Tuning a nanobody against a mycobacterial TPM domain

Our target is a TPM domain-containing protein from Mycobacteriaceae, with this sequence: MTLAQAVTDSTGALSSEQIAEVKSTVKSLQAARDVRLWVVYVDAFNVPPGEWARKTLSLTNMGERDAILAVATKQRKYAFLVAPAAGNRQAVDDMRINTIEPKLRDGDFAGAAVAAATGLQTLS

Our starting nanobody, numbered straight along its chain, is this: QVQLVETGGGLVQPGGSLRLSCTASGFTFSSYLYTWYRQAPGKQRELVAVIVVRYNVTNYTDSVRGRFTISRDNTKNMVYLQMNSLKPEDTAVYYCNVNGGSSWGQGTQVTVSS

The two are predicted to dock like this:
């Protein structure tokens, strides 16, 4: 999928207010650390989540400081891929397990993106 | 224009506690991303903690995780930073920020010294 914006919701799962709040956290991350987080919501992935996310980043001309959170809302599947310059592996794994996955498990799709963006912002 | 006032700083011994408060004055239509930063002498201002209350999201830098707690009073336009187990390395001027804005207050000095 080719992304034209930082936050893409093709599902209607997020309200306009939620989209604005996610965009604000993404913008704050970019201002603080020069990291671009792409957030995308689709109904379902047609390939494994990691493959879907890597292809989407490739089509979007991924930079060295890019990250993506891709969520398949109907499948409850996701990928969170973070370029090494944007976050170390252990910190990213901790975010997946401790903040992103719990939010997705609860159906809090906007909250998962807020957690990802603010978590990345805390890294040095 | 939003004006930010930080209070609650002071001199404390290592292992002590302080609670910082941030009040925002001036009108904003939406304020949902709150951060605490700190700046030690000769250093760049660094992030300490962030809260987005609507989603029950808090995040902290590793150096303060488990010791500091960011919170918001939902009935007032106030944000707090509870700082426990303070270390000399926590000595800095502490600033709050709203929605990543360019407005900054005077900050509040925290000094951790024997």
């Amino acid at each position: 999928m080719t992304l034209a914006q930082a936050v893409t919701d093709s599902t209607g799962a997020l309200s306009s207010e939620q989209i604005a709040e996610v965009k604000s956290t993404v913008k704050s991350l970019q201002a603080a650390r020069d990291v671009r987080l792409w957030v995308v919501y689709v109904d379902a992935f047609n390939v494994p989540p990691g493959e879907w996310a890597r292809k989407t980043l490739s089509l979007t001309n991924m930079g060295e400081r890019d990250a993506i959170l891709a969520v398949a809302t109907k499948q409850r599947k996701y990928a969170f891929l973070v370029a090494p310059a944007a976050g170390n592996r252990q910190a990213v794994d901790d975010m997946r397990i401790n903040t992103i996955e719990p939010k997705l498990r609860d159906g809090d799709f906007a909250g998962a993106a807020v957690a990802a963006a603010t978590g990345l912002q805390t890294l040095s | 224009q939003v004006q930010l006032v930080e209070t609650g700083g002071g001199l404390v011994q290592p292992g002590g506690s302080l609670r910082l408060s941030c009040t925002a004055s001036g009108f904003t239509f939406s304020s949902y991303l709150y951060t605490w930063y700190r700046q030690a002498p000769g250093k760049q201002r660094e992030l300490v903690a962030v809260i987005v209350v609507r989603y029950n999201v808090t995040n902290y830098t590793d150096s303060v995780r488990g010791r500091f707690t960011i919170s918001r009073d939902n009935t007032k336009n106030m944000v707090y930073l509870q700082m426990n187990s303070l270390k000399p390395e926590d000595t800095a001027v502490y600033y709050c920020n709203v929605n990543g804005g360019s407005s900054w207050g005077q900050g509040t000095q925290v000094t951790v010294s024997s």

Every structure and outcome here comes from a computer model of the interface, so these are predictions of binding and nothing has been measured.

We begin with V50→I and Y55→W, both in the binder's CDR2. V50 rests against the target's T118. Y55 packs against target residues E21, A110, G111 and V114, hydrogen bonds to E21, and uses its backbone to bond to K103. Predicted binding strength for this variant seems far lower than for the starting design. The model cannot place it reliably. Both replacements are bulkier, and tryptophan lacks tyrosine's hydroxyl, so either could be responsible.

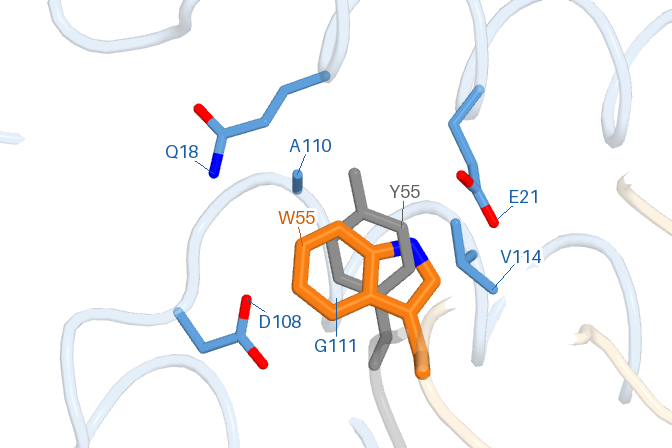
Y55→W near the target's E21, A110, G111 and V114, with the old side chain gray, the new one orange and target residues blue. Dashes in these pictures mark polar contacts in a single prediction; the text goes by what most predictions agree on, which may be fewer bonds.

The starting design remains the current lead, and we try L33→M with R54→Y. Binder residue L33, in CDR1, only grazes the target's S24 and S28, while R54, in CDR2, forms a salt bridge with the target's E21. Adding this pair should make predicted binding much weaker. No dependable pose emerges. Losing the positive charge beside a glutamate is a plausible cause, though methionine may contribute.

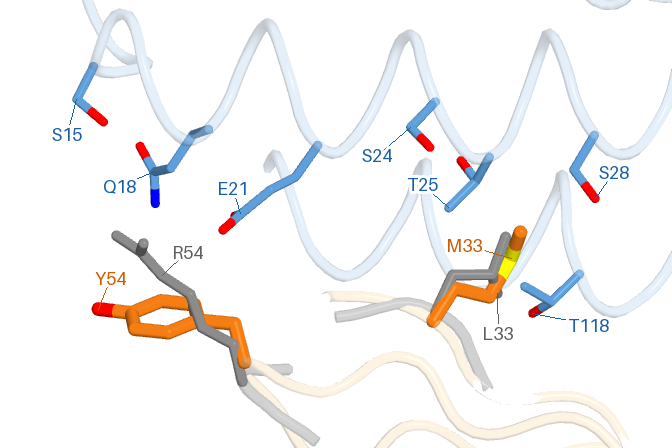
R54→Y and L33→M laid onto the earlier design's pose, near the target's E21, S24 and S28.

Next come Y32→L and R54→P. The binder's Y32, in CDR1, lies against the target's E21 and S24, and R54 supplies that salt bridge. Should these mutations be made, recognition of the target is predicted to deteriorate sharply. Again the pose is uncertain. We have removed both an aromatic ring and a charge from around E21, and proline may also strain the loop.

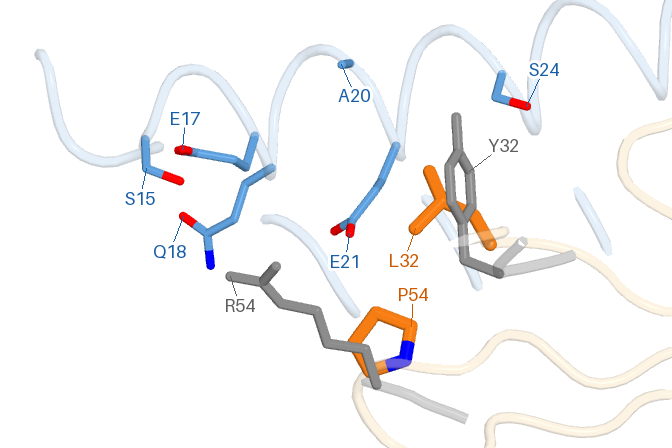
Y32→L and R54→P laid onto the earlier design's pose, near the target's E17, E21 and S24.

Now we pair V50→I with N59→D in CDR2. Both original residues touch the target's T118; the asparagine hydrogen bonds to it and also packs against T122. Computed binding strength seems far below the current lead's, with no trustworthy pose. Aspartate keeps asparagine's shape but trades a hydrogen bond donor for a charge. Still, V50→I has now appeared in two poor designs, so we cannot single out aspartate.

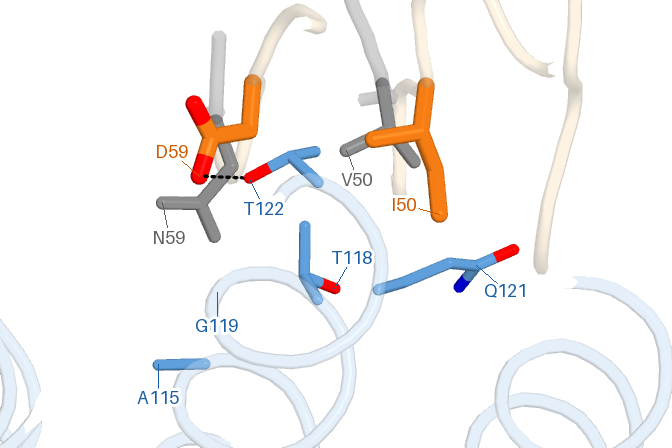
N59→D and V50→I near the target's T118, G119 and T122.

Let's take L33→T alone, replacing the binder leucine that brushes the target's S24 and S28. This mutation is expected to weaken binding greatly, and the model finds no convincing placement. Such light contacts hardly explain that. Perhaps a short, branched side chain supports the surrounding binder structure poorly.

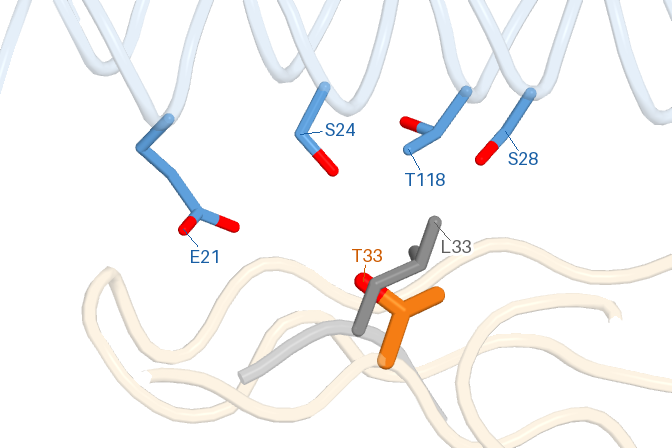
L33→T near the target's S24, S28 and T118.

The next design combines Y32→S and V57→I. The binder's Y32 covers the target's E21 and S24, and V57, in CDR2, sits against its V114 and A115. With these mutations, predicted recognition deteriorates. Serine makes no steady contact, and isoleucine keeps only V114. The binder's L33 and T35 engage the target's S28, and its Y37 reaches A32, but its Y55 loses the target's K103, A110 and G111. The binder seems to shift, gaining one edge at the expense of a more valuable one.

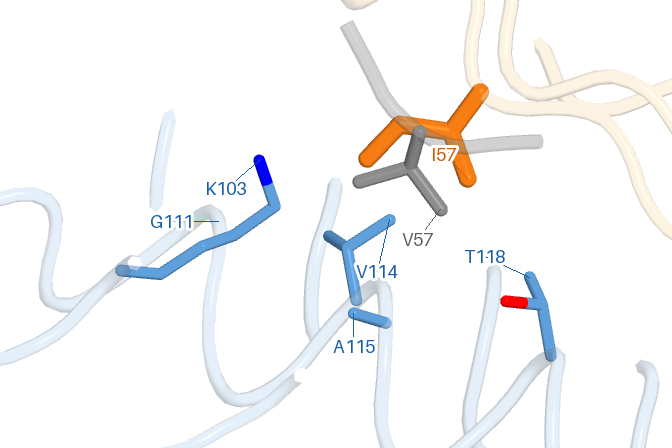
V57→I near the target's V114, A115 and T118.

Consider V52→T, at a CDR2 valine that packs against the target's V114. Modelled binding strength seems lower than for the current lead. Threonine still touches V114, and CDR1 gains some packing. However, the binder's V50 leaves the target's T118, and its Y55 loses the hydrogen bonds to E21 and K103. A hydroxyl in this greasy spot probably unsettles its neighbours, even though the shape hardly changes.

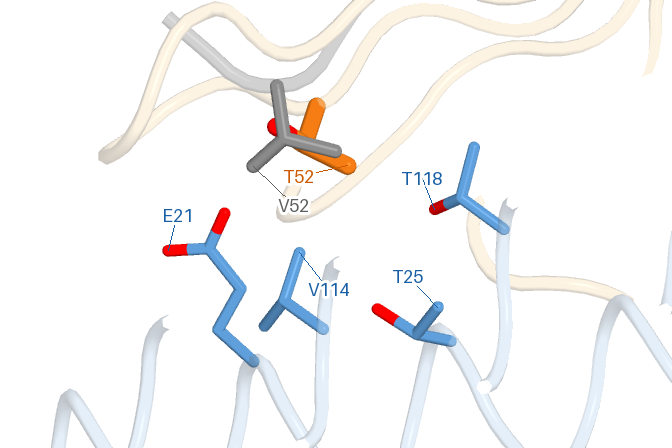
V52→T near the target's T25, V114 and T118.

We return to the binder leucine skimming the target's S24 and S28, with L33→Q. Adding this mutation should make binding tighter, according to the model. Glutamine lightly touches the target's T25, S28, T118 and Q121. Those are all polar, so a long side chain with an amide tip may suit them, whereas threonine was polar but short. This design becomes the current lead.

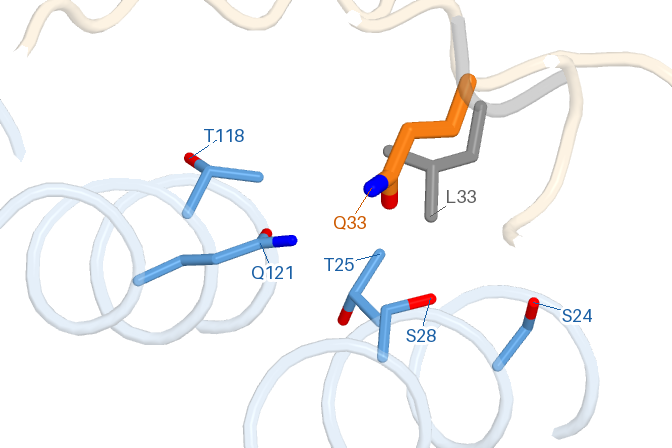
L33→Q near the target's T25, S28, T118 and Q121.

With Q33 in place, we try V52→D and R54→N. The binder's V52 meets the target's V114, and R54 now forms salt bridges with both E17 and E21. Should we make this pair, predicted recognition will fall steeply. The model offers no reliable pose. Putting a charge against valine and withdrawing the glutamates' partner could each be costly.

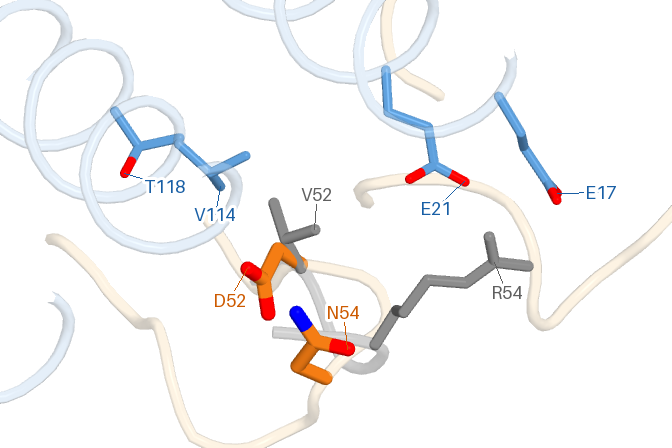
R54→N and V52→D laid onto the earlier design's pose, near the target's E17, E21 and V114.

Now for T28→N in CDR1 and G100→N in CDR3, where neither original residue holds a steady contact with the target. Predicted binding strength seems higher than for the current lead. The binder's N28 stays clear, but N100 packs against the target's S28 and hydrogen bonds to its backbone and to Q121. Elsewhere, the backbone of binder N99 bonds to target S28, binder S31 bonds to E21, and binder V57 reaches T118. N100 looks the likelier contributor, though it is never tested alone. Both mutations go forward.

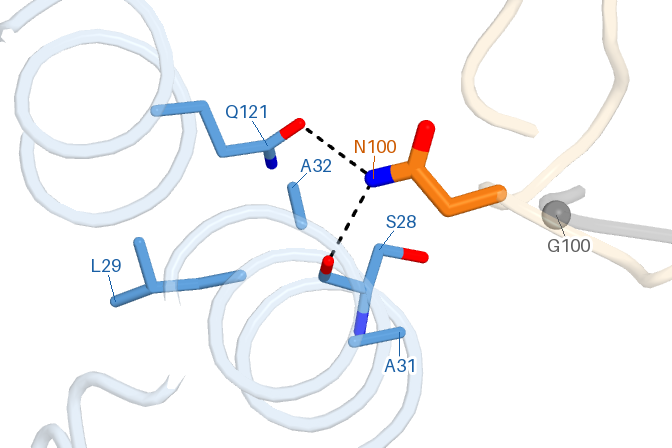
G100→N near the target's S28, A31, A32 and Q121.

Next is T58→A, at a CDR2 position with no lasting target contact. This mutation should make essentially no difference to predicted binding. Alanine makes no steady contact either, which fits a side chain lying outside the interface. The current lead keeps its threonine.

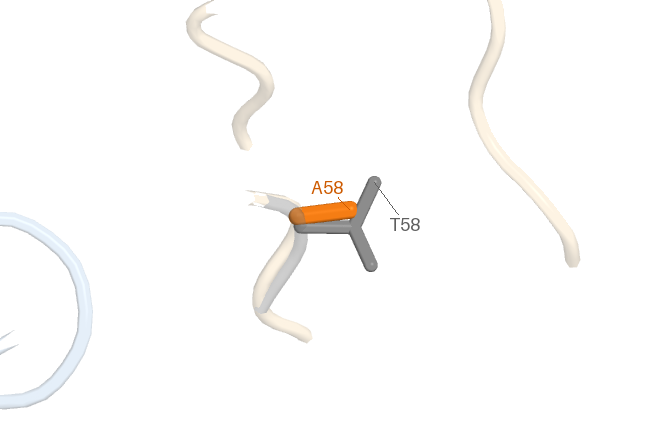
T58→A, with no target residue close enough to be drawn.

We move to S31→D in CDR1, where the serine touches and hydrogen bonds to the target's E21. Should this mutation be made, recognition is expected to deteriorate badly. Aspartate puts a negative charge close to that glutamate, and repulsion is the natural explanation. New packing between the binder's V52 and the target's T25 does not compensate.

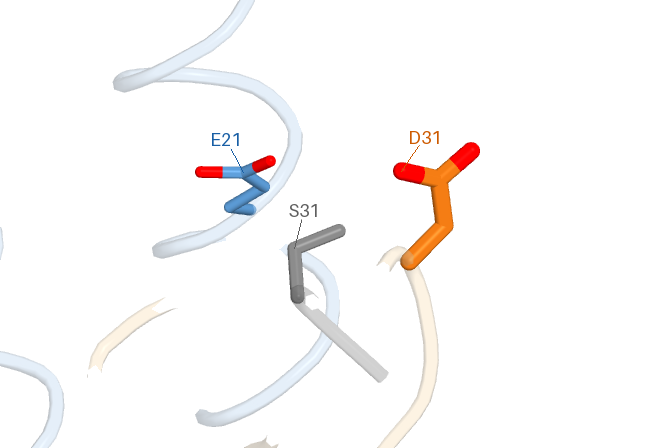
S31→D beside the target's E21.

What about Y55→F? This binder tyrosine bonds to the target's E21 and K103 while lying against E21, A110, G111 and V114. Computed binding strength seems far lower than for the current lead. Phenylalanine preserves the packing, but the E21 hydrogen bond and the backbone bond to K103 both disappear. The binder's S31 also lets go of E21. Since only a hydroxyl has been removed, we can infer that it helps anchor this region, which also fits the earlier tryptophan design.

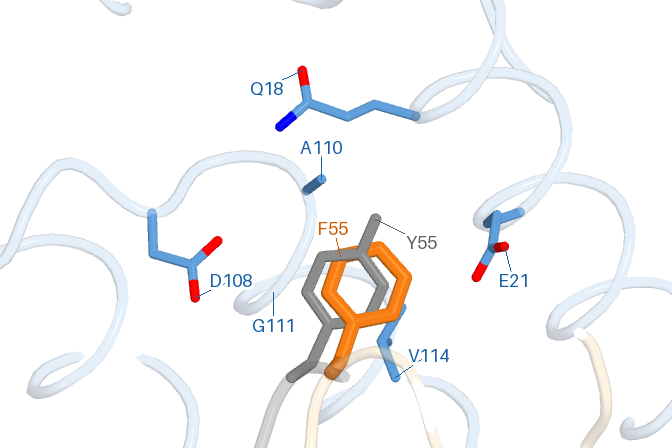
Y55→F near the target's E21, A110, G111 and V114.

Then we have N56→W in CDR2 and N99→S in CDR3. The binder's N56 just brushes the target's K103, and its N99 bonds through the backbone to the target's S28. Adding these should make modelled binding much weaker. Tryptophan still only brushes K103, and serine grazes the target's S24 and S28 without that bond. The binder's S31 loses E21, although the backbone of its Y60 gains a bond to the target's T122. Serine may hold CDR3 differently, but tryptophan's bulk could matter too.

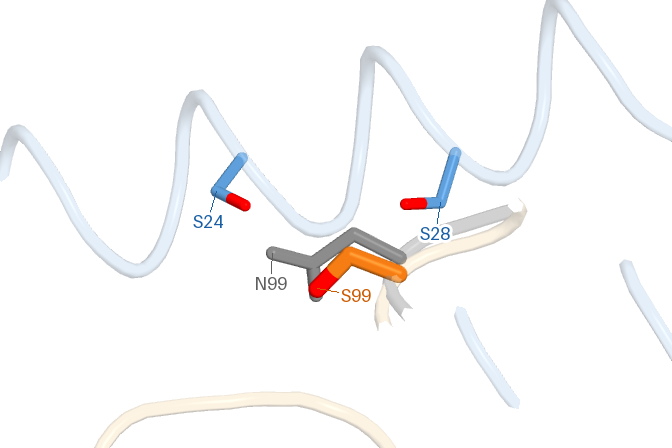
N99→S near the target's S24 and S28.

We revisit the binder serine that bonds to the target's E21, with S31→G. Should this mutation be made, predicted recognition will continue about as before. Glycine scarcely touches E21, so the serine's bond appears dispensable. That suggests aspartate's problem was the charge it introduced. The current lead retains serine.

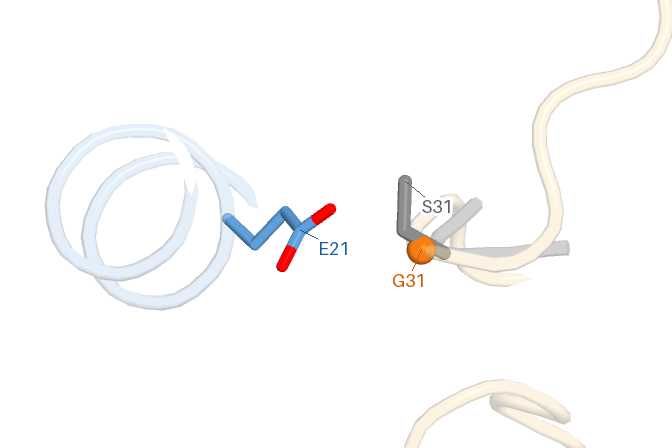
S31→G beside the target's E21.

Now take V53→P and R54→K in CDR2. V53 has no steady target contact, and in the current lead R54 forms a salt bridge with the target's E21. Predicted binding strength for this variant seems higher. Lysine bridges both target glutamates, E17 and E21, and packs against E21, while proline stays off the target. The binder gives up the bond from S31 to E21 and the contact from V57 to T118. Lysine may fit the acidic pair better, or proline may steady the loop; we cannot separate them. Both join the current lead.

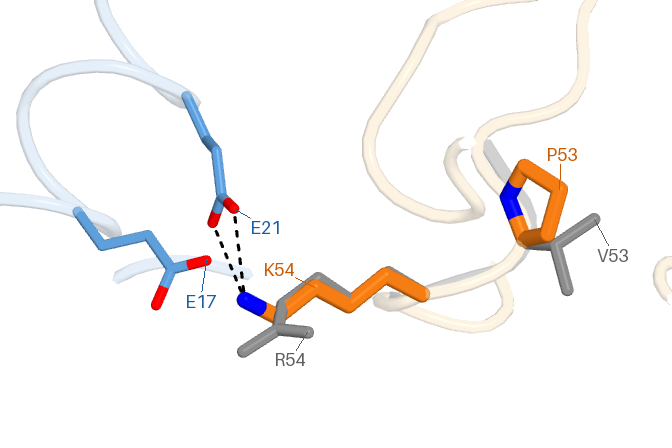
R54→K and V53→P near the target's E17 and E21.

From there we try V52→L and N59→Y. The binder's V52 sits on the target's V114, while N59 hydrogen bonds to T118 and packs against T118 and G119. Adding these mutations is predicted to weaken binding greatly, leaving no credible pose. Both side chains grow, and they may simply lack room against the target's helix.

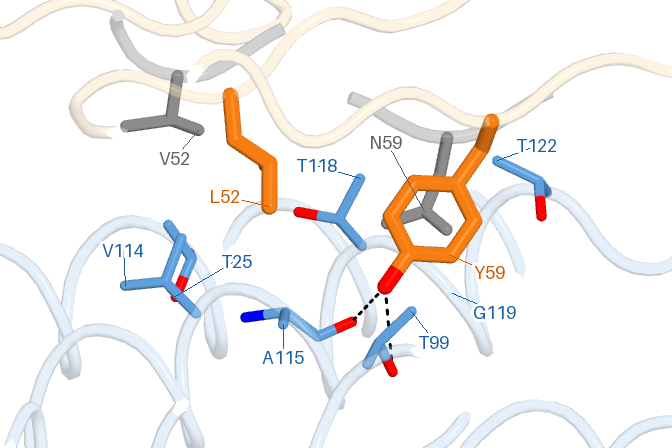
N59→Y and V52→L near the target's V114, T118, G119 and T122.

Next we combine K54→N and N99→I. The binder's K54 pairs with the target's E17 and E21, and the backbone of its N99 bonds to the target's S28. Should these be made, computed recognition will deteriorate severely. The model cannot settle on a pose. The positive charge is gone again, and branched isoleucine may distort CDR3, so either could explain it.

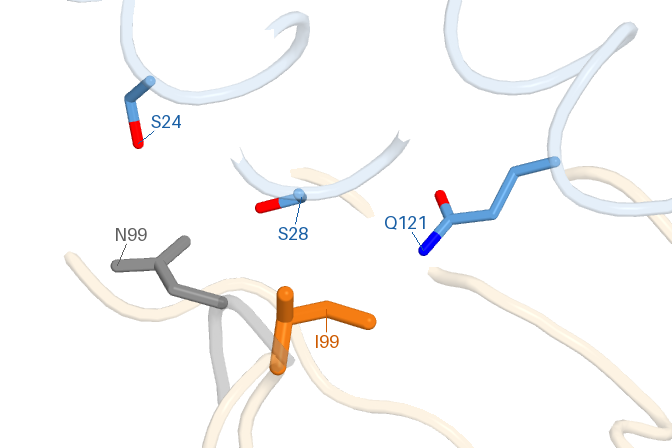
N99→I near the target's S24, S28 and Q121.

The best design overall therefore carries T28→N, L33→Q, V53→P, R54→K and G100→N. It is predicted to bind far better than the start, with a confidently modelled interface in which the binder's Q33 now hydrogen bonds to the target's Q121.

Here is its sequence: QVQLVETGGGLVQPGGSLRLSCTASGFNFSSYQYTWYRQAPGKQRELVAVIVPKYNVTNYTDSVRGRFTISRDNTKNMVYLQMNSLKPEDTAVYYCNVNNGSSWGQGTQVTVSS

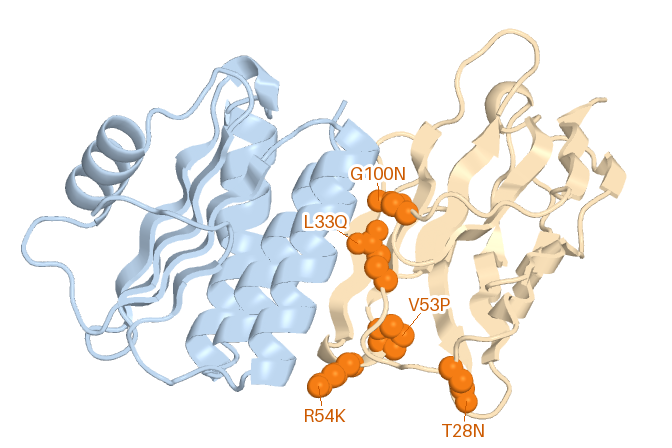
The whole final complex, with the target pale blue, the binder pale orange and side chains that differ from the start as orange spheres.

So what does this target want? At its acidic E17 and E21, the predictions favor a positive side chain at binder position 54, with lysine alongside P53 doing best. Every design without that charge fares poorly, although each carries a second mutation. They also favor tyrosine at binder position 55, with its ring against the target's A110, G111 and V114 and its hydroxyl available to E21.

Along the target's helix from V114 to T122, the predictions favor keeping the binder's compact valines at 50, 52 and 57, with L47 packing nearby and N59 bonding to T118. Around the target's S28 and Q121, they favor amides, namely the binder's Q33 and N100, with N99 retained for its backbone bond. Binder position 58 tolerates alanine, and position 31 tolerates glycine.

The clearest things to avoid are a negative charge at binder position 31, loss of the hydroxyl at 55, and threonine at 33 or 52. On the less certain evidence of paired mutations, the predictions also discourage replacing the binder's Y32 or adding bulk against the target's V114 and T118.